Engineer: A tryptophan on one strand of our target, a GFA family protein from Paracoccaceae, meets both a loop and a helix of a 63-residue minibinder.

The target sequence is: MSETTGHCLCGQIRWAFDGPRLWQKYCHCESCRRNCAAPVTAFVAVPVKQFRWIRREPAFYESSPGVVRRFCPTCGTPVAYSWEGLPEEIHVYATGLTDPHDFVPEAHDFWNERLAWLPLADDLPKETA

The binder starts as: GESRRERLERELRYYEEQKERVIKEARRHVHGLGRSAKMKKLAAELKVLRRIIKRIREELEAI

Predicted starting complex, target first:
């Protein structure tokens, strides 16, 4: 069974997971844009039981009660999102995968918050919040 | 009629189905937490549902 891996910019924070992904989606929300300094983010949701940090755990910031945004303390790369209300899943970024093309998005979340200067024209469902 | 075990098992299925519906809805909004009254409501619903399910599972184990 092959593992999927990813890492931060400097390589000090690494992760691995195996098995099926829970879901894969884009997010256009303002919080994700500010956290990642990007016009849109791409998430891969993974069961916590099939996920591990390799060697070193990231630093974290609690941005709201029970919401934890993890990042590399050396290079600042955002690496994961989690929420205590969904304790069985952790969300990593497709852009942090060792193979960043290994990403099959299913939908766009928070489409109503998208930045109009980045036009996207795929046929995926576009959900509003 | 329905035995105590059968009633508890039926209630467990009902609340687990409700929890799954709330989880699916929460997944659509999870990254916008802290900015939405809807997300506060969903979080509270999940907390209540998990508490009910835990209690029912404990009662079933005690039979």
């Amino acid at each position: 069974m092959s593992e999927t891996t990813g890492h931060c910019l400097c390589g000090q924070i690494r992760w691995a997971f195996d098995g099926p992904r829970l879901w894969q989606k884009y997010c256009h929300c303002e919080s994700c844009r500010r956290n990642c300094a990007a016009p849109v983010t791409a998430f891969v949701a993974v069961p916590v039981k099939q996920f591990r940090w390799i060697r070193r755990e990231p630093a974290f910031y609690e941005s709201s009660p029970g919401v934890v945004r993890r990042f590399c303390p050396t290079c600042g790369t955002p690496v994961a999102y989690s929420w205590e209300g969904l304790p069985e899943e952790i969300h990593v970024y497709a852009t942090g995968l060792t193979d960043p093309h290994d990403f099959v998005p299913e939908a766009h979340d928070f489409w109503n918050e998208r930045l109009a200067w980045l036009p996207l024209a795929d046929d995926l469902p576009k959900e509003t919040a | 009629g329905e035995s105590r075990r059968e009633r508890l098992e039926r209630e467990l299925r009902y609340y687990e189905e409700q929890k799954e519906r709330v989880i699916k809805e929460a997944r659509r909004h999870v990254h916008g937490l802290g900015r939405s009254a809807k997300m506060k409501k969903l979080a509270a619903e999940l907390k209540v549902l998990r508490r009910i399910i835990k209690r029912i599972r404990e009662e079933l184990e005690a039979i």

Analyst: That tryptophan is target W83, and the loop joins the binder's two helices. Every structure and outcome here is computed, with no measured affinity behind it. Each step makes one or more swaps in the reference, the best binder so far.

Engineer: Take H31T. This loop histidine sits among target W23, C27, C32, F43 and Y81, and hydrogen-bonds to target H91.

Analyst: Predicted affinity falls, and the binder cannot be placed with confidence. Threonine is probably too short to fill that pocket.

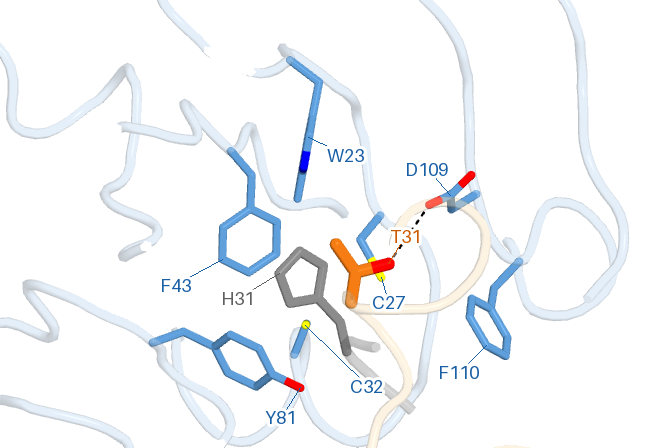
H31T near target C27, F43 and Y81, with the old side chain gray, the new one orange and target residues blue. Dashes in these pictures mark polar contacts in a single prediction; the text follows the consensus of the predictions, so the two can differ.

Engineer: What about R27M, R28L and L33I? In the first helix, R27 touches target W23 and forms a salt bridge with E89, while R28 only grazes the target. Loop residue L33 contacts target S64, V67 and W83.

Analyst: The set comes out behind in the prediction, with no reliable placement. Methionine cannot keep the salt bridge, but any of the swaps could be responsible.

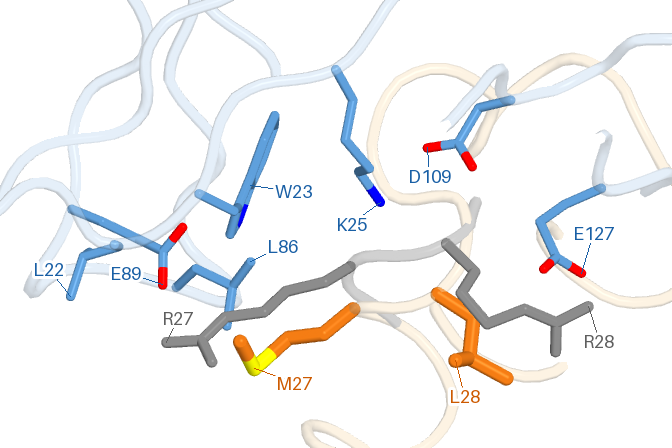
R27M and R28L near target W23, E89 and E127.

Engineer: And G32H, R35P and R50Y? In the loop, G32 brushes target C29 and F110, and R35 has no lasting partner. R50, in the second helix, touches target P87 and hydrogen-bonds to the G85 backbone.

Analyst: They are predicted to be harmful, and the binding geometry is uncertain. Removing a glycine and adding a proline might strain the loop.

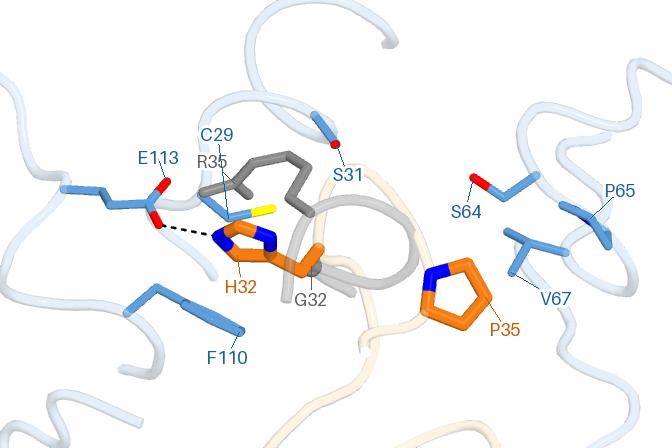
G32H and R35P near target C29, F110 and E113.

Engineer: How does V30A fare? This loop valine lies against target Y81, W83, L86 and H91, with a backbone hydrogen bond to Y81.

Analyst: It is predicted to be harmless, with no clear gain, so valine stays. Alanine keeps that bond and touches Y81 and W83, suggesting the other contacts add little here.

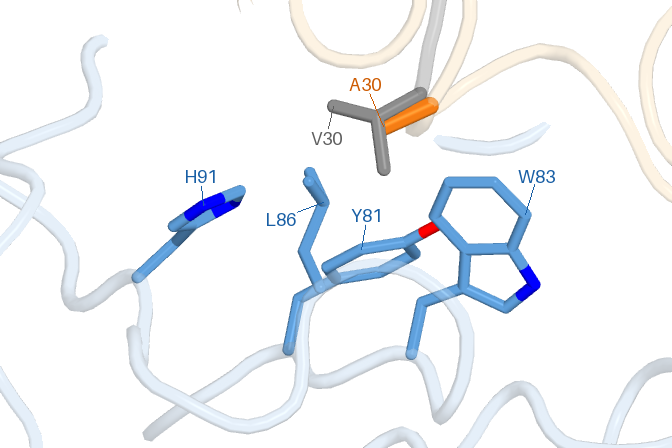
V30A beside target Y81, W83, L86 and H91.

Engineer: Consider R27Q, V30R and L33I, replacing the partner of target E89 and two loop residues touching target W83.

Analyst: Predicted affinity falls, and no trustworthy arrangement emerges. Arginine may fit poorly in the valine's largely nonpolar spot, though the accompanying swaps cloud that inference.

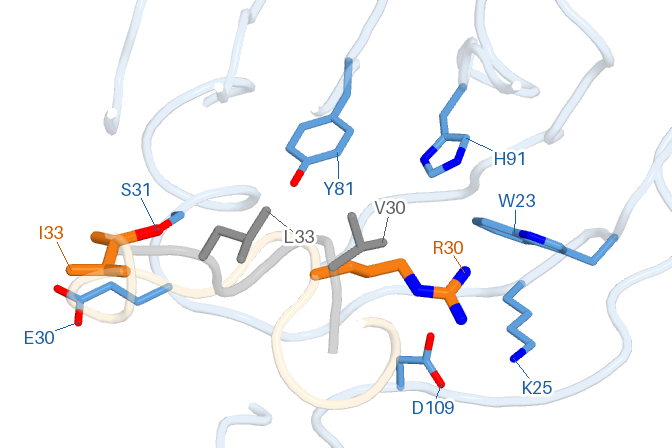
V30R and L33I near target S31, Y81 and H91.

Engineer: What of L33D? The leucine rests on target V67 and W83, and its backbone hydrogen-bonds to target S64.

Analyst: Predicted affinity rises sharply, making this the reference. Aspartate keeps the backbone bond, touches target S31, hydrogen-bonds to S63 and S64, and forms a salt bridge with R69. Its carboxylate apparently satisfies polar groups that leucine cannot.

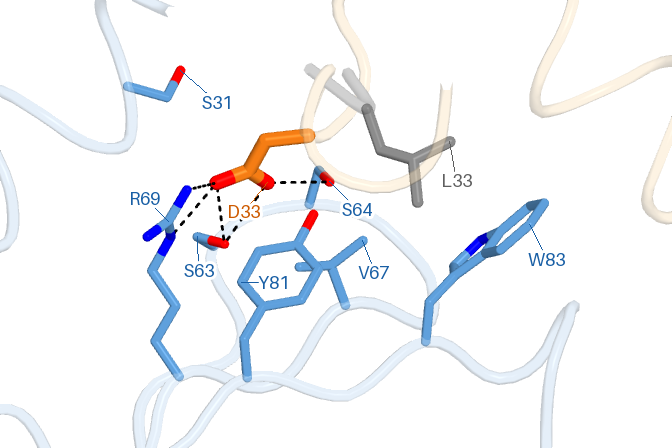
L33D among target S31, S63, S64 and R69.

Engineer: Now D33M, G34L and R35Q, all in the loop. D33 has those polar partners, G34's backbone bonds to target S64, and R35 now pairs with target E113.

Analyst: They come out far behind in the prediction. M33 merely touches target E30, L34 has no stable contact, and Q35 rests on target S64. Losing both salt bridges and the serine bonds is the likely cost.

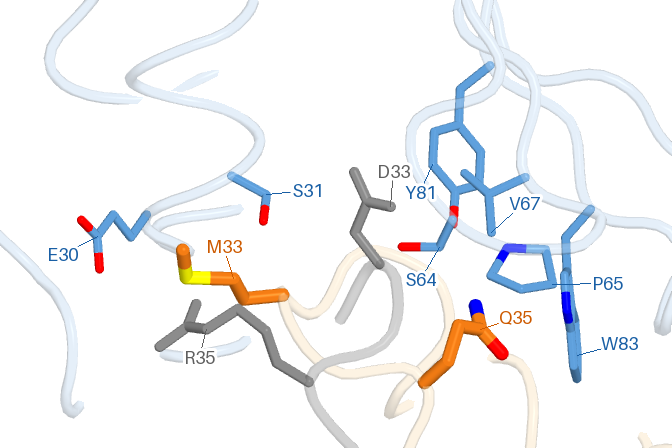
D33M and R35Q near target E30, S31 and S64.

Engineer: How about M39R? This methionine in the second helix leans on target W83.

Analyst: The swap is predicted to be harmful. Arginine still touches W83, but binder D33 loses its contact with target S31, its bond to S63 and its backbone bond to S64. The arginine may unsettle this loop.

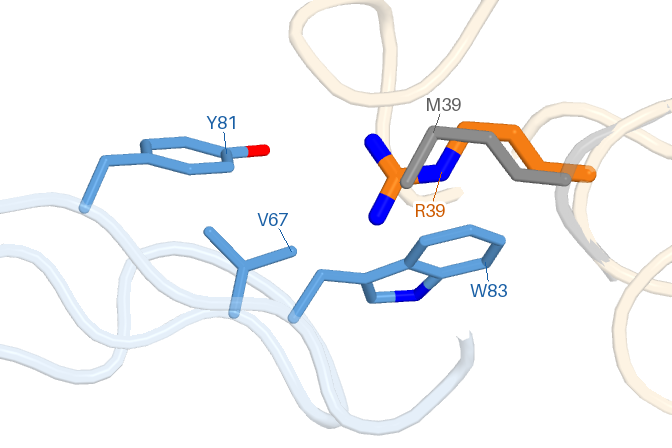
M39R beside target V67, Y81 and W83.

Engineer: Take I23L, R28Y and D33E. I23, in the first helix, touches target L86. R28 now pairs with target E127 and bonds to the T128 backbone, and D33 engages the target's serines and R69.

Analyst: Predicted affinity falls steeply. L23 keeps its contact and E33 its main polar partners, but Y28 only rests on E127, and the backbone bonds from binder positions 33 and 34 to target S64 disappear. A displaced loop or the lost salt bridge could explain it.

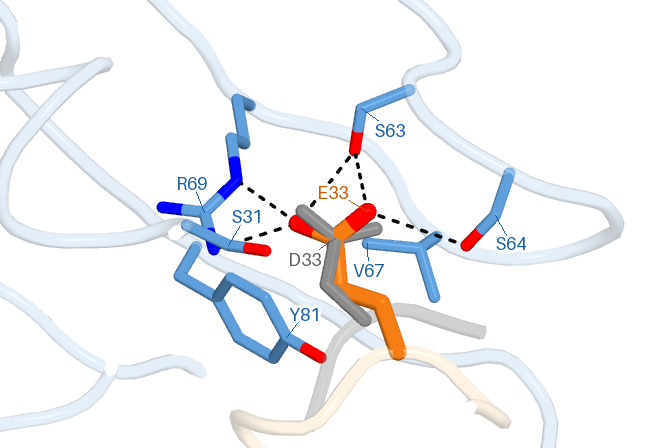
D33E among target S63, S64 and R69.

Engineer: What about G32P, L46M and R50L? G32 skims target S31, Y81 and F110. In the second helix, L46 skims target G85 and L86, while R50 contacts G85 and P87.

Analyst: The set comes out ahead in the prediction and becomes the reference. P32 nestles against target C29 and F110, with a backbone bond to Y81. M46 and L50 both touch target P87, and binder K19 gains a salt bridge with target E88. Proline may brace the loop, but the credit cannot be divided.

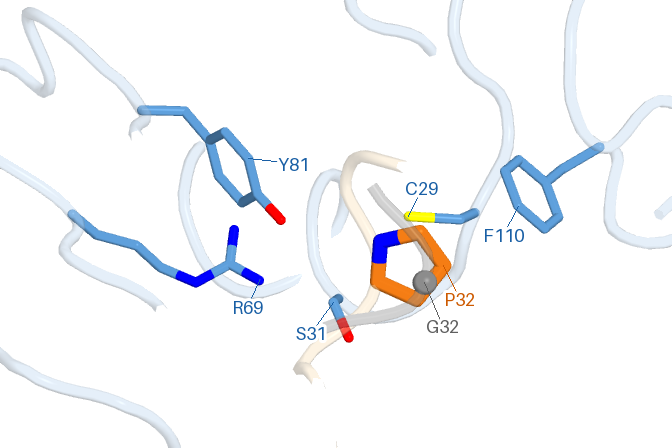
G32P near target C29, Y81 and F110.

Engineer: Then V30A, K40R and M46L? V30 now touches target W23, Y81, W83, L86 and H91. K40, in the second helix, has no regular partner, and M46 meets target P87.

Analyst: Together they are predicted to be harmful. A30 keeps only W83, R40 stays unengaged and L46 still meets P87. Binder I23 and L42 lose target L86 and W83 respectively, so looser packing may be responsible.

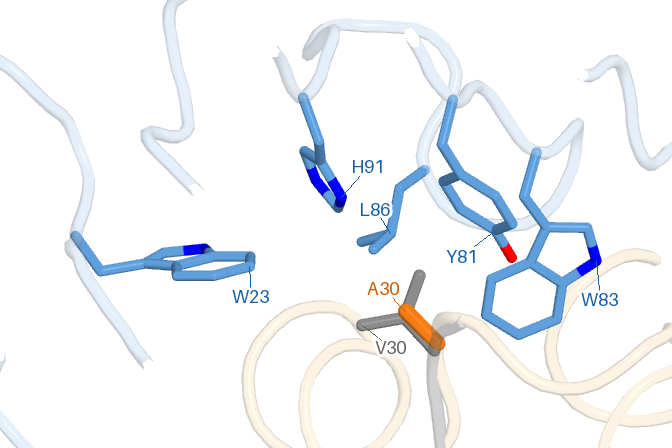
V30A near target W23, W83 and L86.

Engineer: And V30S, M39G and L42I? All three old residues touch target W83, with L42 in the second helix.

Analyst: Predicted affinity falls. I42 keeps the contact, but S30 and G39 hardly reach the target. The tryptophan probably loses cover, and glycine can also weaken a helix.

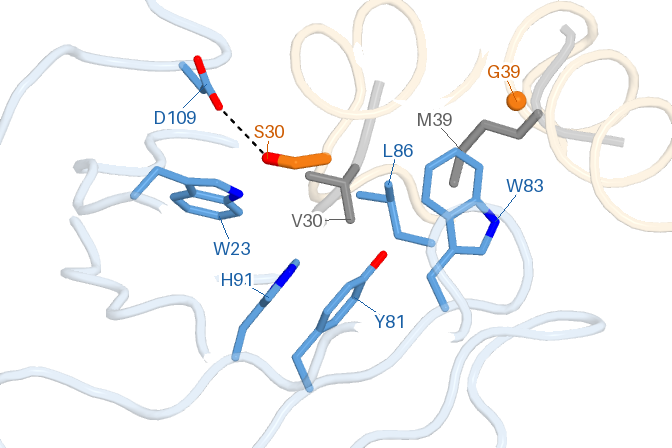
V30S and M39G near target Y81, W83 and L86.

Engineer: Consider V30A, S36L and M39R. V30 and M39 still lean on target W83, while S36, early in the second helix, has no persistent contact.

Analyst: This combination is predicted to be helpful and becomes the reference. A30 and R39 touch W83, R39 hydrogen-bonds to target S64, and L36 reaches target P65. Binder D33 also gains a bond to target S31. Since M39R alone loses ground on an earlier reference, its surroundings seem to matter. L36 may help, but it is never tested alone.

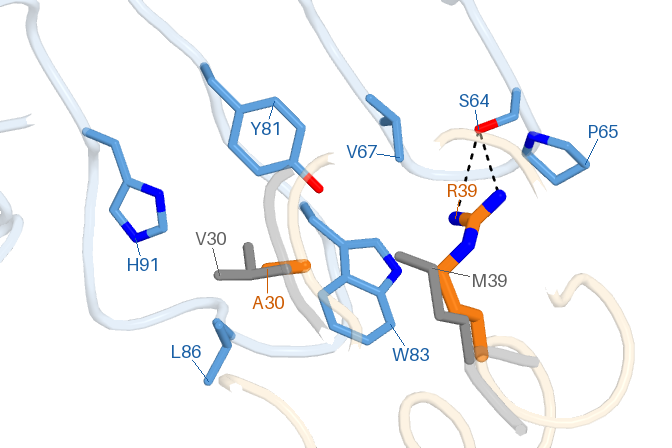
V30A and M39R near target S64, P65 and W83.

Engineer: How do A30M, D33E and R39W fare? A30 and R39 touch target W83, R39 bonds to S64, and D33 engages target S31, S63, S64 and R69.

Analyst: They come out behind in the prediction. M30 adds target W23 and L86, and E33 keeps most of its bonds. W39 adds target V67 but drops the S64 bond, and binder H31 packs less against target H91. The extra bulk may shift the loop.

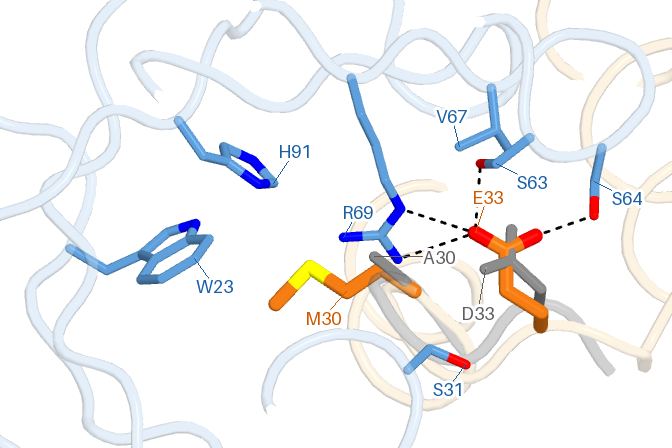
D33E and A30M near target W23, S63, S64 and R69.

Engineer: What of H31L? The histidine contacts target C27, C32, F43, Y81 and H91, hydrogen-bonding to H91 and, through its backbone, to R69 and Y81.

Analyst: Predicted affinity falls. Leucine keeps the backbone bonds and much of the packing, but loses target C32 and H91. The pocket seems to favor a ring that can hydrogen-bond over plain nonpolar bulk.

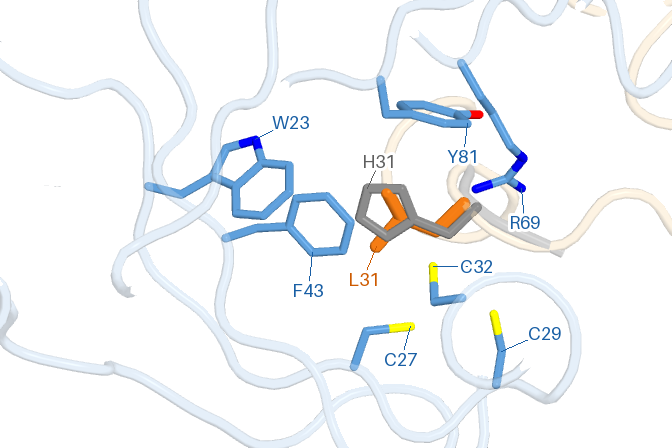
H31L among target C27, C32, F43 and Y81.

Engineer: Take P32D, L42P and L50M. P32 rests on target C29 and F110, L42 on W83, and L50 now just grazes P87 and E88.

Analyst: The set is predicted to be harmful. M50 gains firmer contact and D32 keeps the proline's partners, but its negative charge sits near target E113. P42 largely leaves W83. Repulsion and a proline-disrupted helix are both plausible causes.

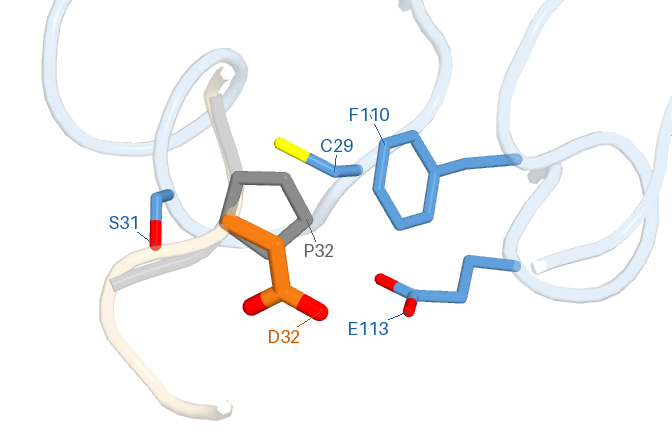
P32D near target C29, F110 and E113.

Engineer: And P32L, L36M and A43F? P32 touches target C29 and F110, L36 touches P65, and A43, in the second helix, touches E84.

Analyst: These come out behind in the prediction. Each position keeps its partners and L32 adds target E113, so contacts do not explain the drop. Losing proline's rigidity is one possibility.

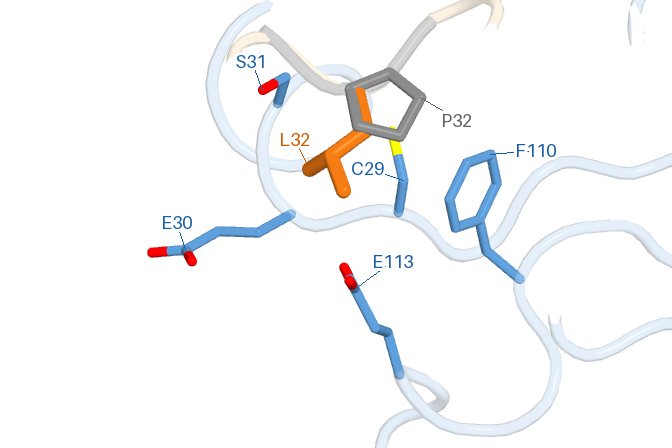
P32L near target C29, F110 and E113.

Engineer: Which design is best overall?

Analyst: The one carrying V30A, G32P, L33D, S36L, M39R, L46M and R50L. It comes out far ahead of the start in the prediction, with a confidently modelled interface.

Its sequence is: GESRRERLERELRYYEEQKERVIKEARRHAHPDGRLAKRKKLAAEMKVLLRIIKRIREELEAI

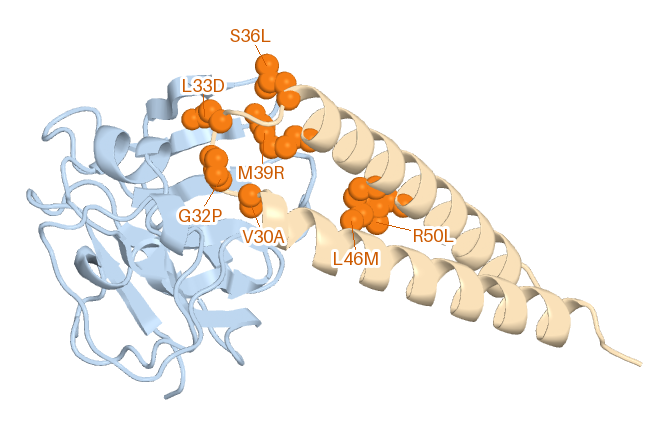
The final complex, with the target pale blue, the binder pale orange and side chains that differ from the start as orange spheres.

Engineer: So what does this target want from a binder?

Analyst: The predictions favor a closely fitted loop. Binder H31 fills the pocket beside target Y81 and H91, P32 meets target C29 and F110, and D33 offers a short acidic side chain to target R69 and the nearby serines. The single swaps support H31 and D33 most directly.

Around target W83, the favored design has binder A26, A30, L42 and R39, though that arginine depends on context. Nonpolar I23, L36 and M46 cover target L86, P65 and P87, while basic K19 and R27 pair with target E88 and E89.

The predictions disfavor threonine or leucine at binder position 31. Less certainly, since these swaps come in groups, they argue against glutamate at 33, an acid at 32, residues larger than valine at 30, and glycine or proline where the second helix meets the target's tryptophan.